# A helical minibinder against a Rieske protein

We start with a helical minibinder of 66 residues, lying across the strands and loops of a Rieske (2Fe-2S) protein from an Actinomycetes bacterium. All structures and binding outcomes here are computed predictions, and none has been measured.

Target: MSSSSERWLSVGLDELRDGRAVVGDGGLQIAVFVIDDEVYAVDNRCPHEGNPLVEGEILGGTLVCAFHGWRFDLETGACLFGEEPVGRYPTELRGDRIRIRVA

Starting binder: SLSLREKYERILREARDSPEFQNLMFELILEAAEEGDDEVFNLVAEEIGADPAKVRAHYARQAAKR

Structure prediction before any mutation:
Amino acid sequence: MSSSSERWLSVGLDELRDGRAVVGDGGLQIAVFVIDDEVYAVDNRCPHEGNPLVEGEILGGTLVCAFHGWRFDLETGACLFGEEPVGRYPTELRGDRIRIRVA
Amino acid sequence: SLSLREKYERILREARDSPEFQNLMFELILEAAEEGDDEVFNLVAEEIGADPAKVRAHYARQAAKR
């Protein structure tokens, strides 16, 4: 297993606000969402103009940037408007902590 | 209850300047996909600037989870 070369961030479920958190490491900002017991992690910077996606609305399996309304499929990161996708990160839930693989 | 076309016209008439407009339209396009209403689906996609093929792929992934 290659986990010795992998880098993970973590956040406790008790650290979420309304099912959300931003975790950072150096220049990374990762928006974490828990929806219906599923965990998602995406770049917090919207690919459009860098606005924080953690502030976006979740609707119908999509994440909507609060500033200009770009809409992304939460599972794939694809922008439904045909624009640039948002970066996604693998996640694991271990007990009461979410782990996010950033490298 | 209202037909999907009537819901579309109502959202345009009553909610165009609302902060909820985009989400109301997105809920409607998913409903149109579920019901196979291609006319309303395409009207909403054009209105909100969505790529129809990408919305259909998204809907299919959501439906497969049920």

From the binder's helix 2, Asn23 hydrogen-bonds to target Glu57 and Arg71, while Phe26 rests against Thr62, Arg71 and Leu80. Binder Ala50 and Asp51, in a loop, meet target Phe81 and Leu80. Along helix 4, His58, Arg61 and Lys65 reach the target's acidic Asp73 and Glu75.

Each variant is compared with the parent sequence, the best design so far.

## Helix 4 and the loop before it

We first change Glu27 to Asp, Ala50 to Ser and Lys65 to Asp. The variant ranks far worse, with no reliable pose. Lys65 had a salt bridge to target Glu75, which an aspartate would probably repel, though the other substitutions also disturb contacts, with target Leu59 and Phe81.

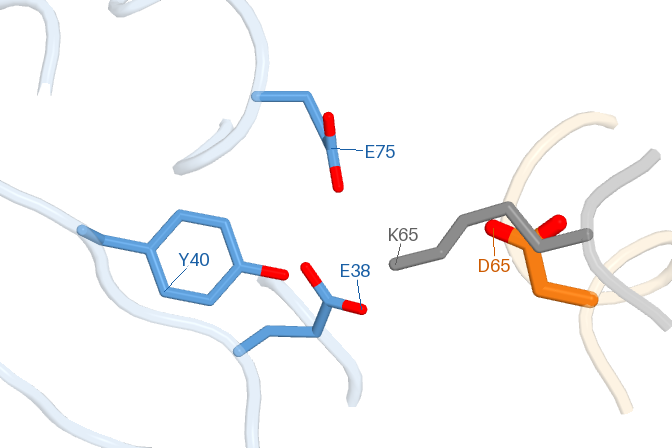
Lys65 to Asp near target Tyr40 and Glu75, with the old side chain gray, the new one orange and target residues blue. Throughout, dashed lines are the polar contacts of just the one model drawn; the description keeps to bonds found in a majority of the models.

Next come Ile48 to Met, Gly49 to Asn and His58 to Phe. The modelled interface improves, and this becomes the parent sequence. Met48 settles against target Phe81, which isoleucine only grazed, while Asn49 hydrogen-bonds to Gly82 through its backbone and also to Glu83. Phe58 gives up histidine's hydrogen bonds but still covers target Gly61, Thr62, Asp73 and Leu80. Binder Gln22, Phe26 and Ile29 gain contacts, and Glu27, Asp51 and Lys54 lose some. Closer packing around Phe81 may help, but no single substitution can take the credit.

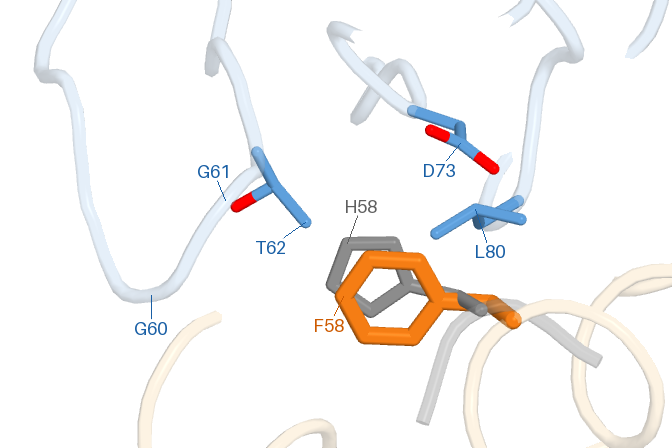
His58 to Phe among target Gly60, Gly61, Thr62, Asp73 and Leu80.

With Lys54 to Asn and Ala57 to Glu, predicted affinity is higher, and both are carried forward. Where lysine only brushed the target, the compact Asn54 lies against Ala78 and hydrogen-bonds to the Cys79 backbone. Position 57 has no lasting contact either way, so asparagine is the likelier contributor, though it is not tested alone.

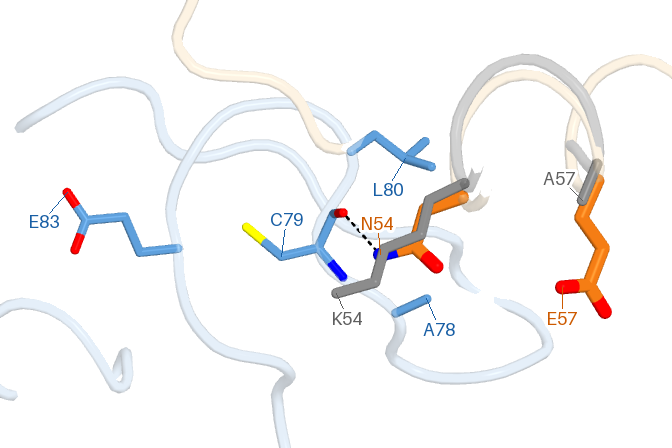
Lys54 to Asn and Ala57 to Glu, with target Ala78, Cys79, Leu80 and Glu83.

## The polar contacts and the central rings

Combining Gln22 to Glu, Asn49 to Phe and Arg61 to Asn is strongly disfavored by the calculation. No dependable pose emerges. In the parent, Gln22 hydrogen-bonds to target Arg71 and the Gly69 backbone, Asn49 to Glu83, and Arg61 forms salt bridges with Asp73 and Glu75, so three polar attachments are at risk together.

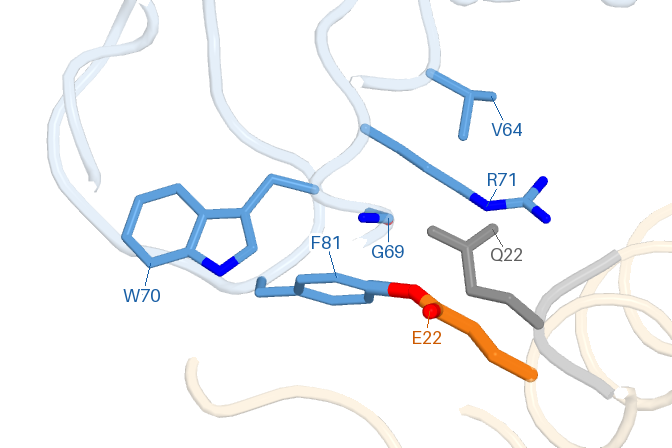
Gln22 to Glu near target Gly69, Arg71 and Phe81.

Asn23 to Arg with Gln62 to Tyr ranks far lower. Position 23 loses its hydrogen bond to target Arg71, plausibly because two positive side chains now meet. Tyr62 makes little contact, and binder Lys65 loses its salt bridge.

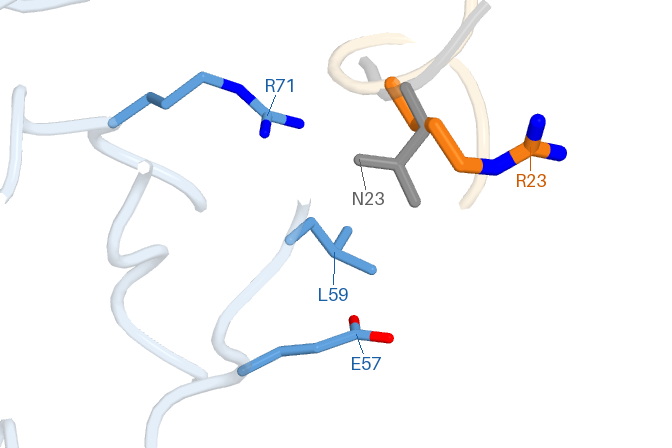
Asn23 to Arg beside target Glu57, Leu59 and Arg71.

For Phe26 to Leu with Ile29 to Glu, predicted affinity is much lower, and the binder cannot be placed with confidence. Phe26 had spanned target Thr62, Arg71, Leu80 and Phe81, with Ile29 also against Phe81. Shrinking the first and charging the second probably undermines this largely nonpolar cluster.

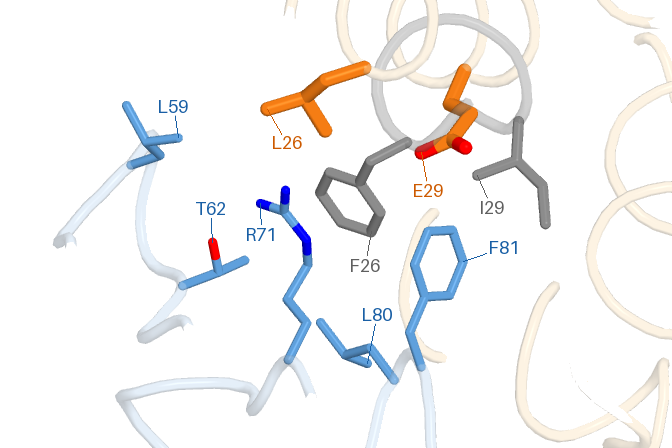
Phe26 to Leu and Ile29 to Glu, laid onto the parent's pose near target Thr62, Arg71, Leu80 and Phe81.

When we change Gln22 to Asp and Phe58 to Tyr, the modelled interface deteriorates. Tyr58 gains a hydrogen bond to the target's Gly60 backbone but leaves Gly61. Asp22 loses both of glutamine's hydrogen bonds, despite a charge that might seem suited to target Arg71.

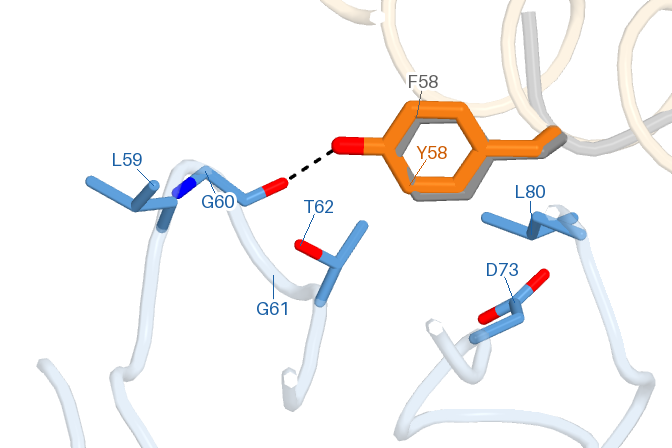
Phe58 to Tyr with target Gly60, Gly61, Thr62, Asp73 and Leu80.

The variant carrying Met48 to Leu and Phe58 to Ile ranks much worse. Leu48 scarcely reaches target Phe81, and Ile58 no longer covers Gly61. Binder Phe26 and Ile29 also leave Phe81, although Asn23 and Asp51 gain contacts. These branched side chains may fit less well than a flexible methionine and a flat ring.

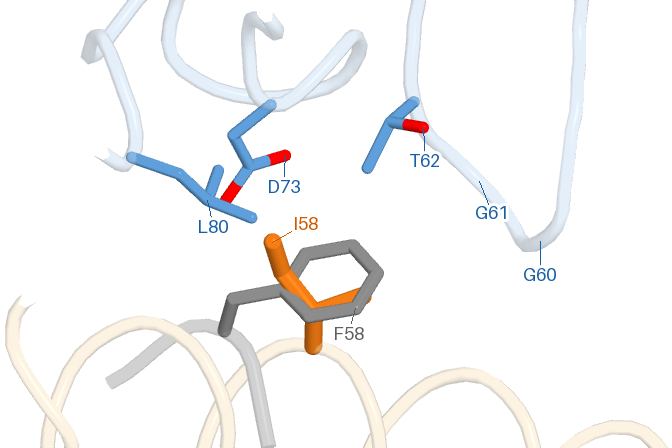
Phe58 to Ile against target Gly61, Thr62, Asp73 and Leu80.

## Around the target's Phe81

Met25 to Leu, on its own, ranks lower. A faint contact with target Phe81 disappears, and binder Gln22 loses its hydrogen bonds and packing, while Asn23 and Asp51 gain contacts. Even a peripheral residue seems to influence how helix 2 sits.

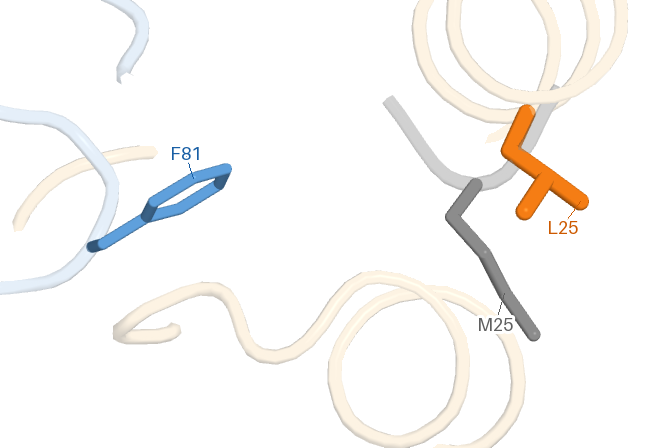
Met25 to Leu near target Phe81.

Ile29 to Leu gives a much lower predicted affinity. Leucine does not hold the contact with target Phe81, and binder Gln22 again comes away. Because these side chains are isomers, shape probably matters here beyond hydrophobicity.

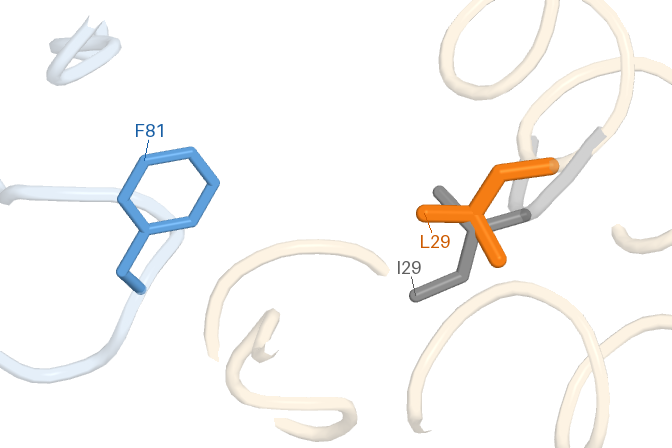
Ile29 to Leu near target Phe81.

Pairing Gln22 to Glu with Phe58 to Leu is heavily disfavored by the calculation. Glu22 loses the hydrogen bonds to target Gly69 and Arg71; its carboxylate cannot donate one as an amide can. Leu58 keeps Gly61 and Thr62 but leaves Asp73 and Leu80, and binder Asn49, Asn54 and Val55 also lose contacts.

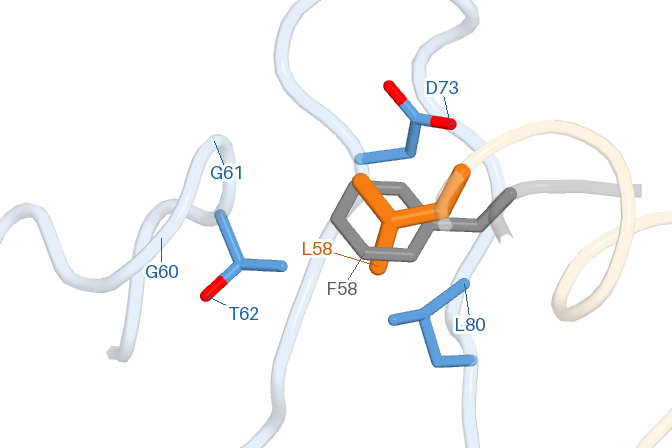
Phe58 to Leu with target Gly61, Thr62, Asp73 and Leu80.

With Val44 to Ile, Asn49 to Gln and Arg61 to Asn, the variant ranks worse. Position 44 still only skims target Phe81. Gln49 keeps the backbone bond to Gly82 but misses Glu83, and the short, neutral Asn61 forfeits the salt bridges to Asp73 and Glu75. Either loss could contribute.

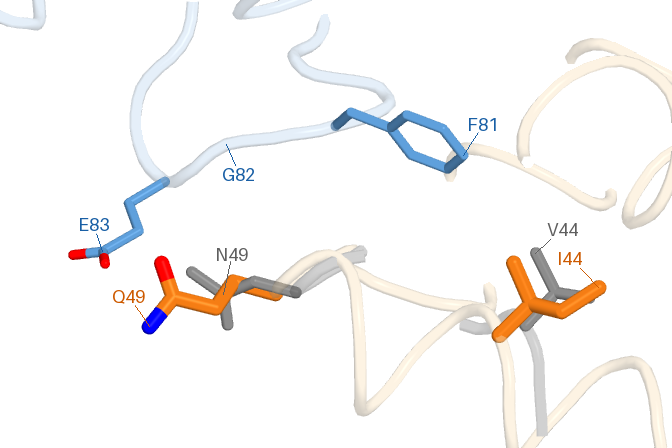
Asn49 to Gln and Val44 to Ile beside target Phe81, Gly82 and Glu83.

## Helix 2 and the neighboring loop

Gln22 to Asn ranks higher and gives us a new parent sequence. The shorter amide keeps the hydrogen bonds to target Gly69 and Arg71 and the contact with Phe81, while binder Asn23 now rests on Leu59. The helix may sit more snugly, though such similar contacts explain the gain only partly.

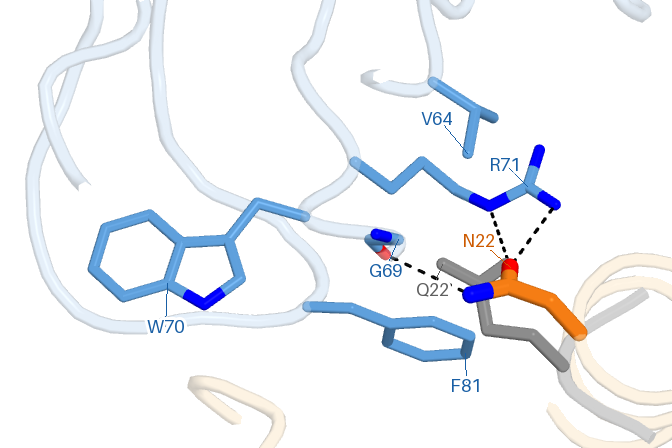
Gln22 to Asn with target Gly69, Arg71 and Phe81.

Under Met48 to Tyr, Gln62 to Tyr and Lys65 to Asn, predicted affinity is far lower. The pose is too uncertain to read. Tyrosine may crowd target Phe81 where methionine fitted, and asparagine cannot replace lysine's salt bridge to Glu75.

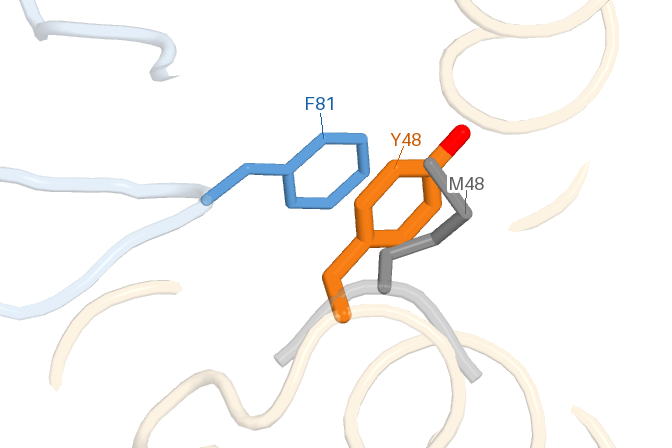
Met48 to Tyr, laid onto the parent's pose beside target Phe81.

Phe26 to Met is disfavored by the calculation. Methionine retains target Arg71 and Phe81 but loses Thr62 and Leu80, while binder Met25 moves against Phe81. The broad ring appears better able to span all four residues.

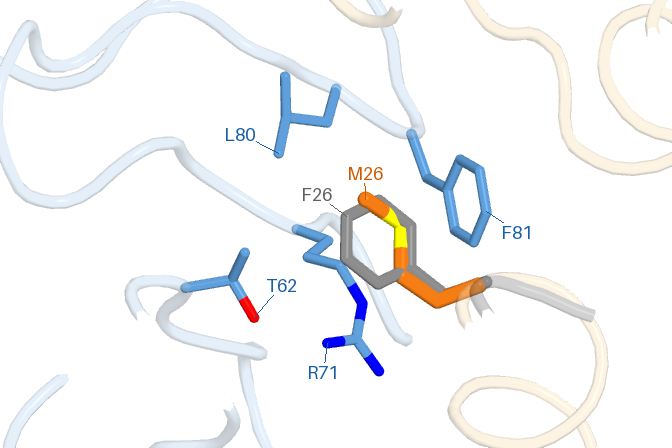
Phe26 to Met among target Thr62, Arg71, Leu80 and Phe81.

After Asn49 to Tyr and Ala50 to Tyr, the modelled interface deteriorates sharply. Tyr50 reaches target Leu80 as well as Phe81, but Tyr49 loses the bonds to Gly82 and Glu83. Despite some added packing elsewhere, binder Asn22 loses its hold, suggesting that two bulky rings shift the binder.

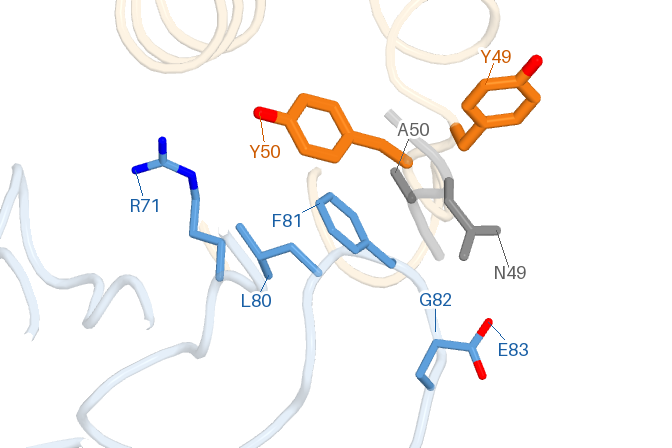
Ala50 to Tyr and Asn49 to Tyr near target Leu80, Phe81, Gly82 and Glu83.

Asn22 to Tyr ranks far worse. The ring lies against target His68 and Gly69 but gives up both hydrogen bonds and the Phe81 contact, and binder Asn23 leaves Leu59. Extra bulk seems a poor exchange for a well-placed amide.

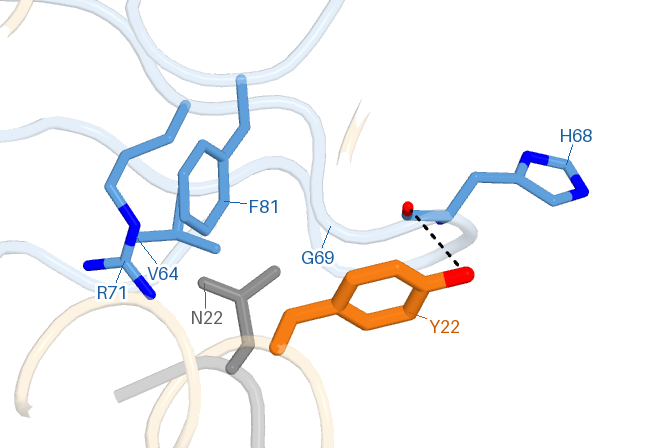
Asn22 to Tyr near target His68, Gly69, Arg71 and Phe81.

Asn23 to Met with Phe26 to Glu ranks much lower, yielding no trustworthy pose. Methionine cannot reproduce the hydrogen bond to target Arg71, and glutamate would put a charge beside nonpolar Leu80 and Phe81. Either could be responsible.

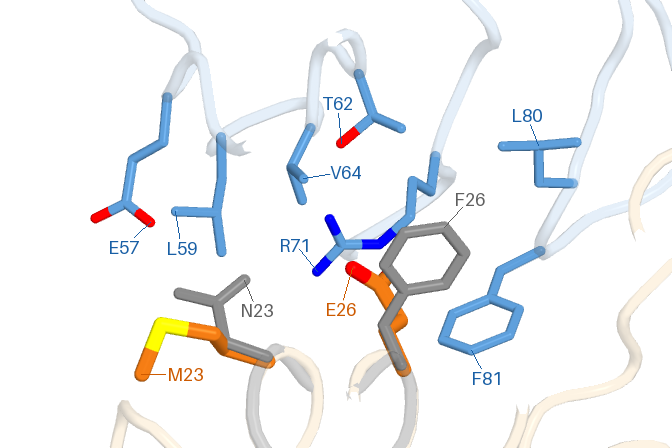
Phe26 to Glu and Asn23 to Met, laid onto the parent's pose near target Leu59, Arg71, Leu80 and Phe81.

## What this surface asks of a binder

The best design carries Asn22, Met48, Asn49, Asn54, Glu57 and Phe58. It ranks far above the start, with a confidently predicted interface.

Final binder: SLSLREKYERILREARDSPEFNNLMFELILEAAEEGDDEVFNLVAEEMNADPANVREFYARQAAKR

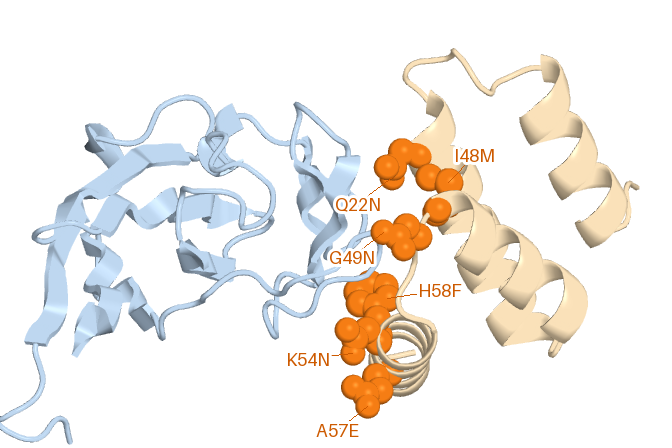
The final complex, with the target pale blue, the binder pale orange and side chains that differ from the start as orange spheres.

The predictions favor a closely fitted nonpolar core on the target's Leu80 and Phe81: phenylalanines at binder positions 26 and 58, Ile29 and Met48, accompanied by Ala50 and Val55. Around it they favor short amides, with Asn22 and Asn23 at target Arg71, Asn49 at Glu83 and Asn54 at the Cys79 backbone. Positive side chains at binder positions 61 and 65 complement the target's Asp73 and Glu75.

Single substitutions argue against leucine at 25 or 29, methionine at 26 and tyrosine at 22. Less certainly, because they come in combinations, the predictions also disfavor acids at 22 or in the core, arginine at 23, aliphatic side chains at 58, large rings at 48 to 50, and losing the positive charges of helix 4.